The surface this nanobody covers, on a toxin from Bacteroidota, runs from the start of the toxin's chain along a helix and onto neighbouring strands and loops. It mixes nonpolar patches with charged side chains.

Target sequence: MVTKEVVEAFLKEFHQKLKIFSIIFRDDRGKNAQTLAELEITPKYRETVIKEIKVEDYCQGPIVDTLNHMGDMWVFGKDIKGQEVYIKISLGQENTNTICVSFHIAEYKMNYKFKGEKQ

Starting nanobody: EVQLVESGGGVVQPGGSLRLSCAASGFTVSDSFMYWYRQAAGIERELIASIARGGSIFYVDSVKGRFTISRDNSENTMYLQMNSLRAEDTGLYYCAALVVLGGEWDVYWGQGTLVTVSS

This is the structural model for those sequences.
């Protein structure tokens, strides 16, 4: 079972790498652009949301990337303007940008393994 | 059975060097996420370095430039080369691994190896 400490370790690396190399957004199946329009948010605000991802937002991962060479993927959820948003991110390749693979309104209720532990 | 066994800890003067080893069995180090944590007296265990399954390496700011994480796949061992040691590096050093076996991710910890930096 993935533990809180391991998710925290991933997030520390992701946020540091994001700061150094920035992030690119894949528009997987057109859902990312549609989500920005539906939520009425900017790409800059989306980046802010990703920079603020915490361990309590963790839902799933690592997920092995067998097709797209993006590296292992980690899934988080965030509430934006009352909508639950599915966020899938990866560290990417060594010494290059991080990757947001997915950013869209969740199709199913997401399961947050560590959210209750703060209370 | 998965096991992680740390070695290489000891007493060293400020400015000195140590190399820690984390010998792994029951899984292949190149197929896992591996971590070094340390715990000083009276504080929570903290991440200091990691190497992701895809080879991405991360250091926290306090050790960057002084510590080097590596792994040797032929010996199935992870290393932490610690140079320019300081009193604040004193603590119990743990290796940890996030490993997938039978389709399930799980976290394993070593027993810890003590590093004391004193004049």
């Amino acid at each position: 079972m993935v533990t809180k400490e391991v998710v925290e370790a991933f997030l520390k690396e992701f946020h540091q790498k994001l700061k150094i190399f920035s992030i690119i957004f894949r528009d997987d199946r057109g859902k990312n652009a549609q989500t920005l329009a539906e939520l009425e948010i900017t790409p800059k605000y989306r980046e802010t949301v990703i920079k603020e991802i915490k361990v309590e937002d963790y839902c799933q991962g690592p997920i092995v990337d067998t097709l797209n060479h993006m590296g292992d993927m980690w899934v988080f959820g965030k509430d934006i303007k009352g909508q639950e948003v599915y966020i899938k991110i990866s560290l990417g390749q060594e010494n290059t940008n991080t990757i947001c693979v997915s950013f869209h309104i969740a199709e199913y209720k997401m399961n947050y393994k560590f959210k209750g532990e703060k209370q | 059975e998965v096991q992680l066994v740390e070695s290489g800890g000891g007493v060293v003067q400020p400015g000195g060097s140590l190399r820690l080893s984390c010998a792994a069995s029951g899984f292949t180090v190149s197929d896992s996420f591996m971590y070094w944590y340390r715990q000083a007296a009276g504080i929570e265990r903290e991440l200091i370095a990691s190497i992701a399954r895809g080879g991405s390496i991360f250091y926290v700011d306090s050790v960057k430039g002084r510590f080097t994480i590596s792994r040797d796949n032929s010996e199935n061992t992870m290393y932490l080369q610690m140079n320019s040691l300081r009193a604040e590096d004193t603590g119990l050093y743990y290796c940890a691994a996030l490993v997938v076996l039978g389709g399930e991710w799980d976290v394993y910890w070593g027993q810890g190896t003590l590093v004391t930096v004193s004049s």

All structures and outcomes here come from comparing computed predictions, not from measurement. Changes are always to the nanobody, which is numbered sequentially rather than by an antibody scheme.

## Trial 1: positions 53 and 105

Does changing arginine 53 to tyrosine and tryptophan 105 to glycine improve, impair or maintain binding?

Result: It likely impairs binding severely. Arg53 in CDR2 forms a salt bridge with target Asp72, while Trp105 in CDR3 rests against target Val2 and Pro62. The variant has no reliable placement, perhaps because both a charge and a large ring are gone.

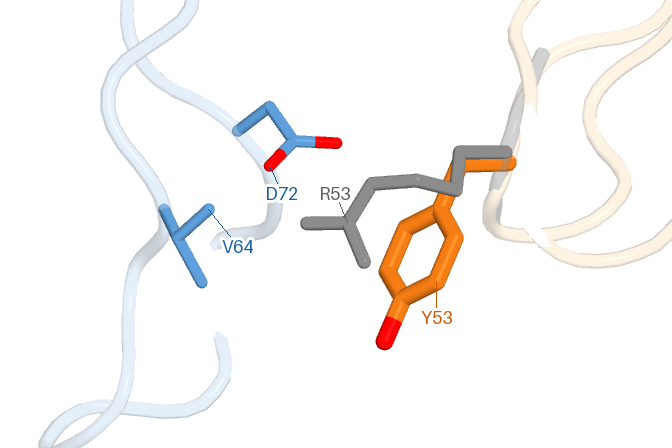
Arginine 53 to tyrosine, overlaid on the earlier pose, with the old side chain gray, the new one orange, and target Val64 and Asp72 blue. Only one of the repeated predictions is pictured each time, with dashes for its possible hydrogen bonds; the text follows the consensus of the predictions, so the two can differ.

## Trial 2: positions 53 and 57

Is binding worse after changing arginine 53 to histidine and isoleucine 57 to arginine?

Result: Yes, it is predicted to be far worse. Histidine, shorter and mostly neutral, probably cannot sustain the bridge to target Asp72. Ile57 only grazes target Glu13, but its replacement may share the blame.

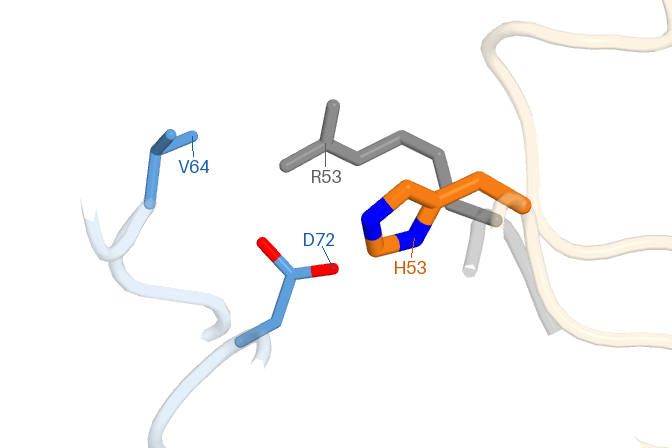
Arginine 53 to histidine, overlaid on the earlier pose near target Val64 and Asp72.

## Trial 3: positions 35 and 58

Would you keep or drop tyrosine 35 to valine with phenylalanine 58 to tryptophan?

Result: Drop them; predicted binding suffers greatly. Along the target helix, the nanobody's Tyr35 covers Val6 and Ala9, and its Phe58 covers Lys12, Glu13 and Gln16. No dependable pose emerges, but valine may leave a gap and tryptophan may crowd the helix.

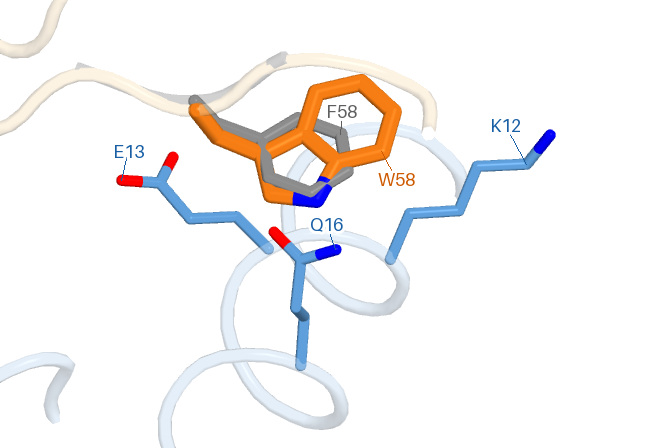
Phenylalanine 58 to tryptophan, overlaid on the earlier pose near target Lys12, Glu13 and Gln16.

## Trial 4: positions 54 and 107

Do you expect glycine 54 to asparagine with valine 107 to histidine to improve, impair or maintain binding?

Result: The pair likely improves it and is carried forward. Asn54 hydrogen-bonds to the backbone of target Gly92, where glycine makes no lasting contact. His107 keeps valine's packing against target Thr3 and Val6 and adds a hydrogen bond to that threonine. Either bond could help. Elsewhere, Leu98 gains target Val2, while Tyr35 loses target Val6 and Tyr37 its bond to target Glu5.

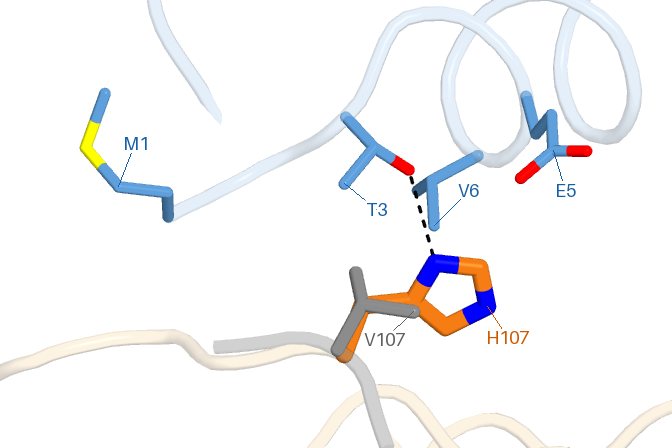
Valine 107 to histidine, beside target Met1, Thr3, Glu5 and Val6.

## Trial 5: position 50

Does serine 50 to valine give a worse binder than the best design so far?

Result: Yes, modelled binding is much worse. Ser50 hydrogen-bonds to target Glu13 in the starting design but now only brushes it, so the contacts hardly explain the loss. A branched, nonpolar group may fit badly beside that carboxylate.

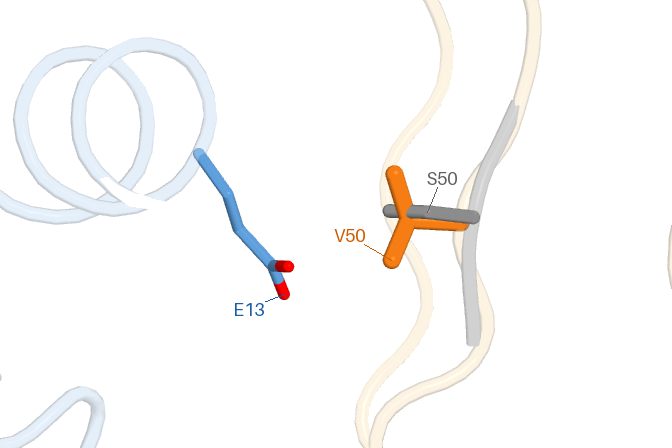
Serine 50 to valine, overlaid on the earlier pose near target Glu13.

## Trial 6: positions 54 and 107

Would you keep asparagine 54 to leucine with histidine 107 to lysine?

Result: Drop them; computed binding falls sharply, leaving no trustworthy pose. Leucine's side chain cannot hydrogen-bond to target Gly92, and long, charged lysine may sit poorly against target Thr3 and Val6.

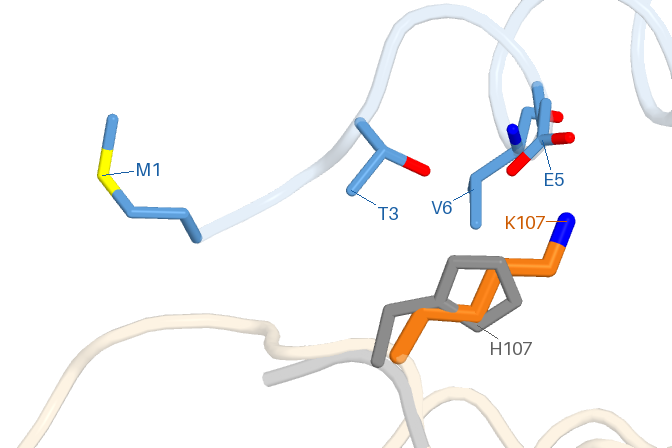
Histidine 107 to lysine, overlaid on the earlier pose near target Thr3 and Val6.

## Trial 7: positions 53 and 59

Does arginine 53 to glutamine with tyrosine 59 to serine strengthen, weaken or preserve binding?

Result: It likely weakens binding greatly. Neutral glutamine cannot form the salt bridge to target Asp72. Tyr59 bonds to target Gln16 through its backbone, which serine also has, so the lost charge is the likelier cause, though it is not isolated.

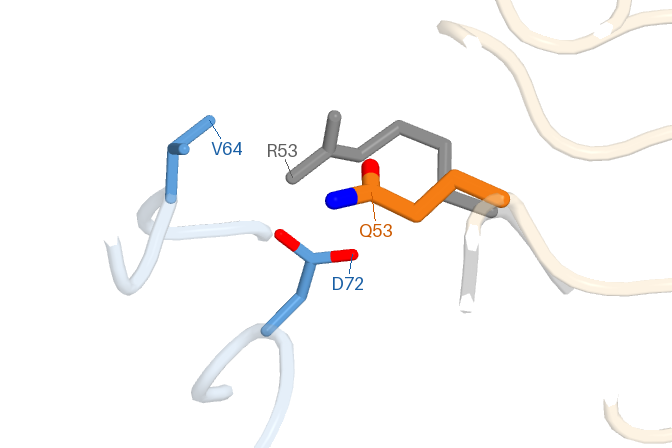
Arginine 53 to glutamine, overlaid on the earlier pose near target Val64 and Asp72.

## Trial 8: positions 56 and 105

Is binding worse with serine 56 to glutamine and tryptophan 105 to isoleucine?

Result: Yes, far worse in the prediction. Ser56 hydrogen-bonds to target Glu13, and Trp105 both covers target Pro62 and bonds to its backbone. Isoleucine lacks the broad ring and its donor nitrogen, and glutamine may overreach, but the variant's pose is too uncertain to tell.

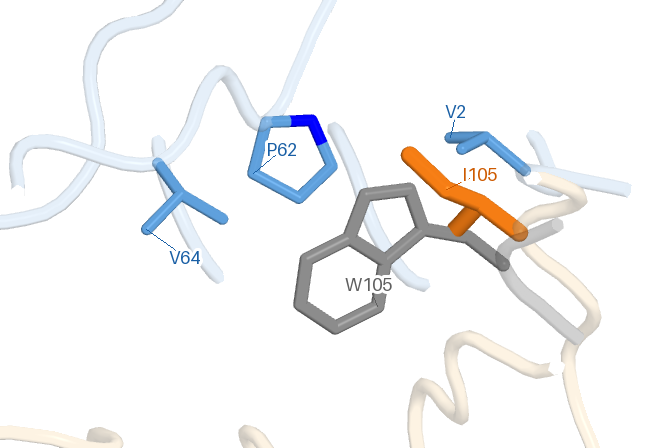
Tryptophan 105 to isoleucine, with target Val2, Pro62 and Val64.

## Trial 9: position 33

Would you keep or drop phenylalanine 33 to tyrosine?

Result: Keep it; predicted binding improves. This CDR1 ring still lies against target Pro62, Asp72 and Trp74, and now also hydrogen-bonds to that aspartate. The added hydroxyl probably gains a polar partner without sacrificing packing.

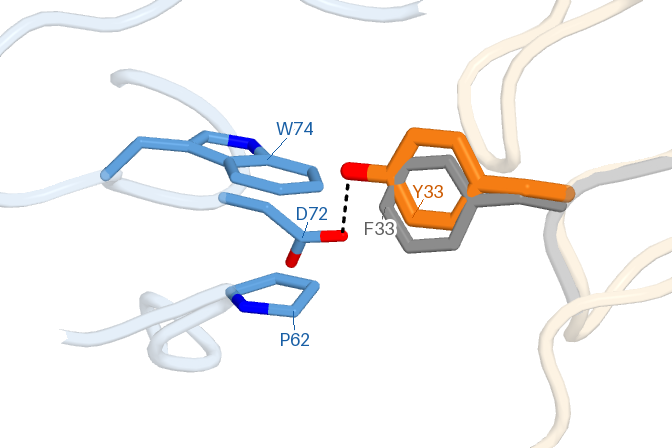
Phenylalanine 33 to tyrosine, beside target Pro62, Asp72 and Trp74.

## Trial 10: positions 54 and 56

Does asparagine 54 to aspartate with serine 56 to asparagine improve, impair or maintain binding?

Result: It likely maintains binding, and the best design so far stands. Asp54 loses the bond to target Gly92, but Asn56 takes it over. Asn56 also swaps a bond with target Glu13 for one with target Lys17 and touches target Leu91 and Glu94. Gains and losses may cancel.

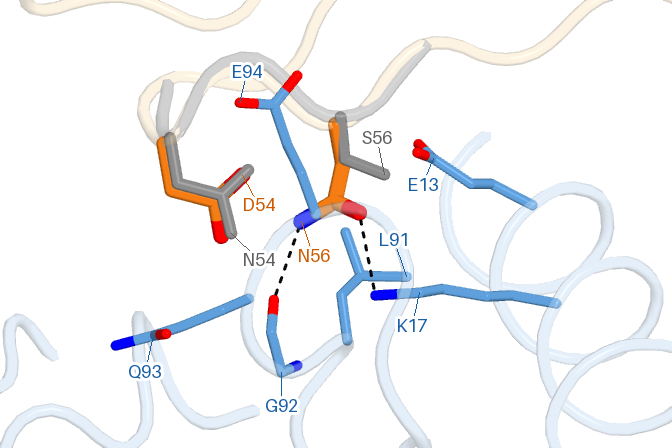
Serine 56 to asparagine and asparagine 54 to aspartate, near target Glu13, Lys17 and Gly92.

## Trial 11: position 107

Does histidine 107 to glutamate make a worse binder?

Result: Yes, computed binding is far weaker, with no convincing pose. His107 sits against target Thr3 and Val6. A carboxylate may be costly to bury there, and nearby target Glu5 could repel it.

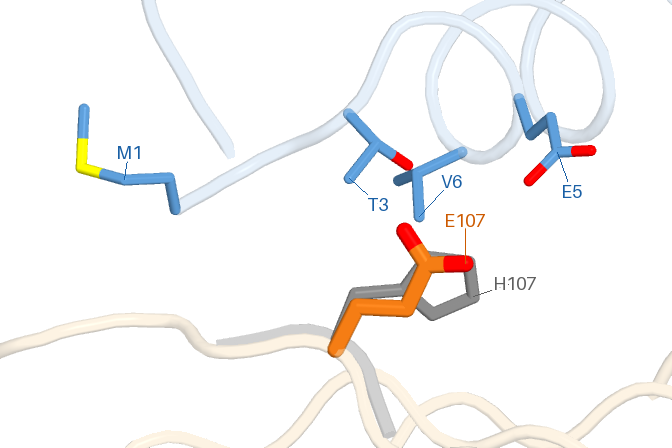
Histidine 107 to glutamate, overlaid on the earlier pose near target Thr3, Glu5 and Val6.

## Trial 12: positions 56 and 107

Would you keep serine 56 to phenylalanine with histidine 107 to valine?

Result: Keep both; modelled binding improves. Phe56 trades a hydrogen bond for packing across target Glu13, Lys17 and Ile20, whose hydrocarbon portions suit a ring. Val107 keeps its packing but loses histidine's bond to target Thr3. Among other shifts, Tyr33 leaves target Pro62 and bonds to target Trp74, and Ser50 regains its bond to target Glu13. The new ring plausibly helps, but neither change is tested alone.

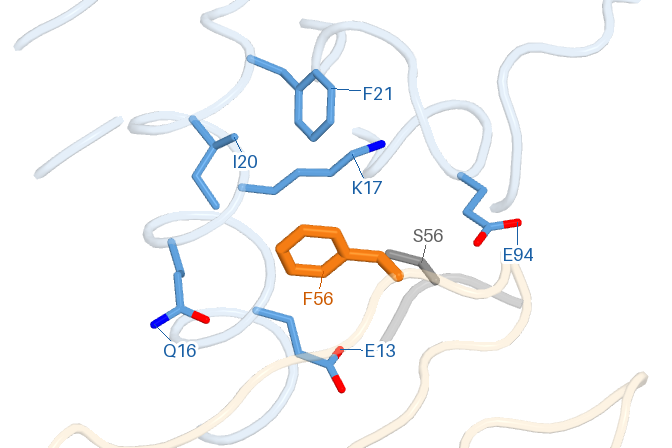
Serine 56 to phenylalanine, beside target Glu13, Lys17 and Ile20.

## Trial 13: positions 35 and 98

Will tyrosine 35 to histidine with leucine 98 to phenylalanine raise, lower or maintain affinity?

Result: The pair likely lowers it steeply. Tyr35 covers target Val6 and Ala9, while Leu98 fits among target Val6, Pro62 and Trp74. The variant cannot be placed reliably; histidine may be too polar for this patch, or phenylalanine too bulky.

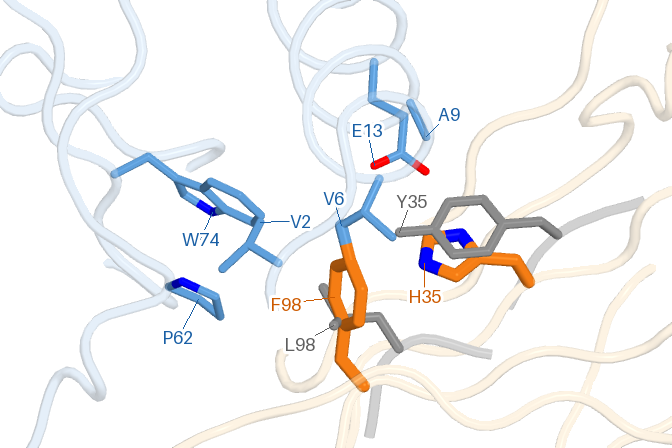
Leucine 98 to phenylalanine and tyrosine 35 to histidine, with target Val6, Ala9, Pro62 and Trp74.

## Trial 14: positions 56 and 107

Is binding worse after phenylalanine 56 to proline and valine 107 to threonine?

Result: Yes, it is predicted to be worse. Pro56 meets target loop residues Gln93 and Glu94 instead of the helix. Thr107 gains hydrogen bonds to target Met1 but loses target Val6, and Tyr33 loses its bond to target Trp74. The lost helix packing may outweigh the gains.

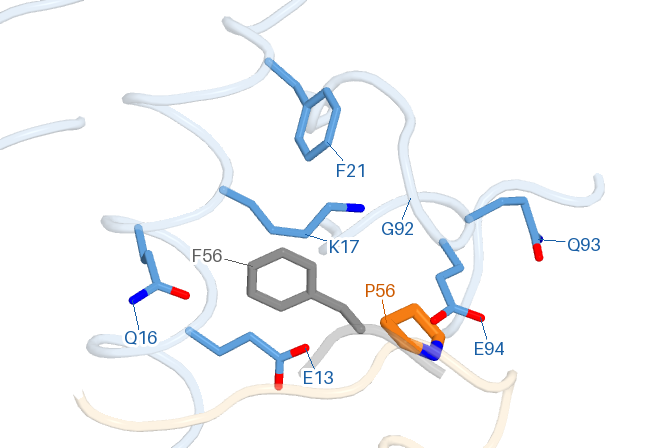
Phenylalanine 56 to proline, with target Glu13, Lys17, Gln93 and Glu94.

## Trial 15: position 54

Would you keep or drop asparagine 54 to glycine?

Result: Either way; expected binding hardly shifts, so Asn54 stays. Glycine gives up the bond to target Gly92 and only skims target Gln93 and Glu94, suggesting that these loop contacts add little in this design.

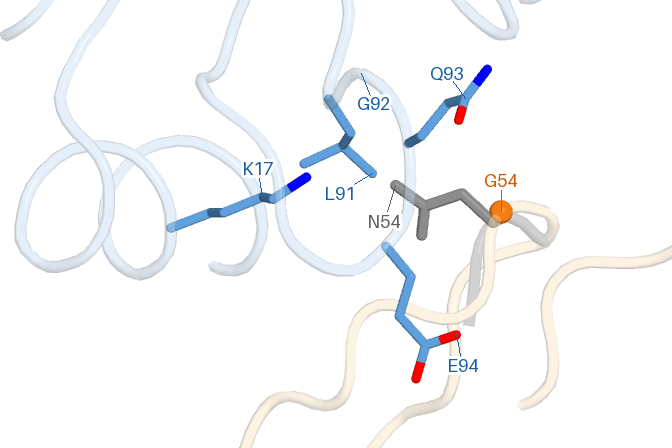
Asparagine 54 to glycine, near target Gly92, Gln93 and Glu94.

## Trial 16: position 107

Does valine 107 to threonine alone improve, impair or maintain binding?

Result: It likely maintains binding, so Val107 stays. Similarly shaped threonine preserves the packing against target Thr3 and Val6, and its added bonds to target Met1 bring no evident benefit. This points to proline as the liability in trial 14.

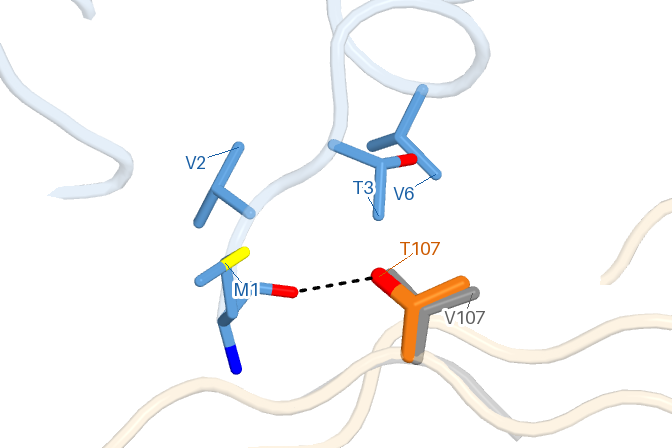
Valine 107 to threonine, beside target Met1, Val2, Thr3 and Val6.

## The design and its target

The best design overall comes from trial 12 and is predicted to bind far better than the start. It carries phenylalanine 33 to tyrosine, glycine 54 to asparagine and serine 56 to phenylalanine.

Final nanobody: EVQLVESGGGVVQPGGSLRLSCAASGFTVSDSYMYWYRQAAGIERELIASIARNGFIFYVDSVKGRFTISRDNSENTMYLQMNSLRAEDTGLYYCAALVVLGGEWDVYWGQGTLVTVSS

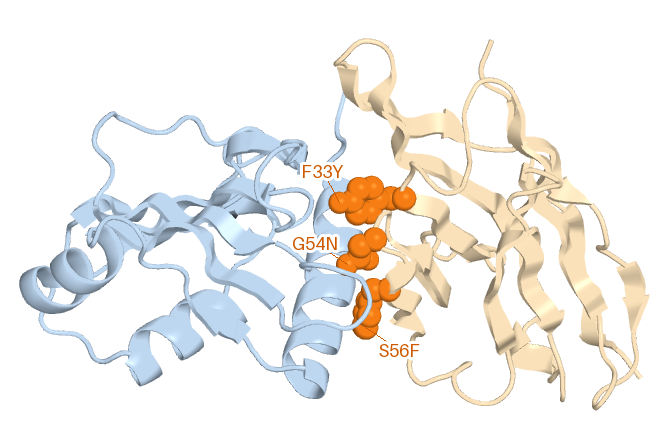
The final complex, with the target pale blue, the nanobody pale orange and side chains that differ from the start as orange spheres.

So what does this target want? Along its helix, the predictions favor aromatic nanobody residues at 35, 56 and 58, with a small, polar serine at 50. Around target Pro62, Asp72 and Trp74, they favor the nanobody's hydrogen-bonding Tyr33, positive Arg53 and nonpolar Leu98 and Trp105. Of these positions, only 33 and 50 are tested singly.

Nanobody position 54 tolerates asparagine or glycine, and 107 accepts valine, threonine or histidine. The predictions argue against glutamate at 107, valine at 50 and probably proline at 56. Paired changes also caution against lysine at 107 and against giving up the salt bridge at 53 or the large ring at 105.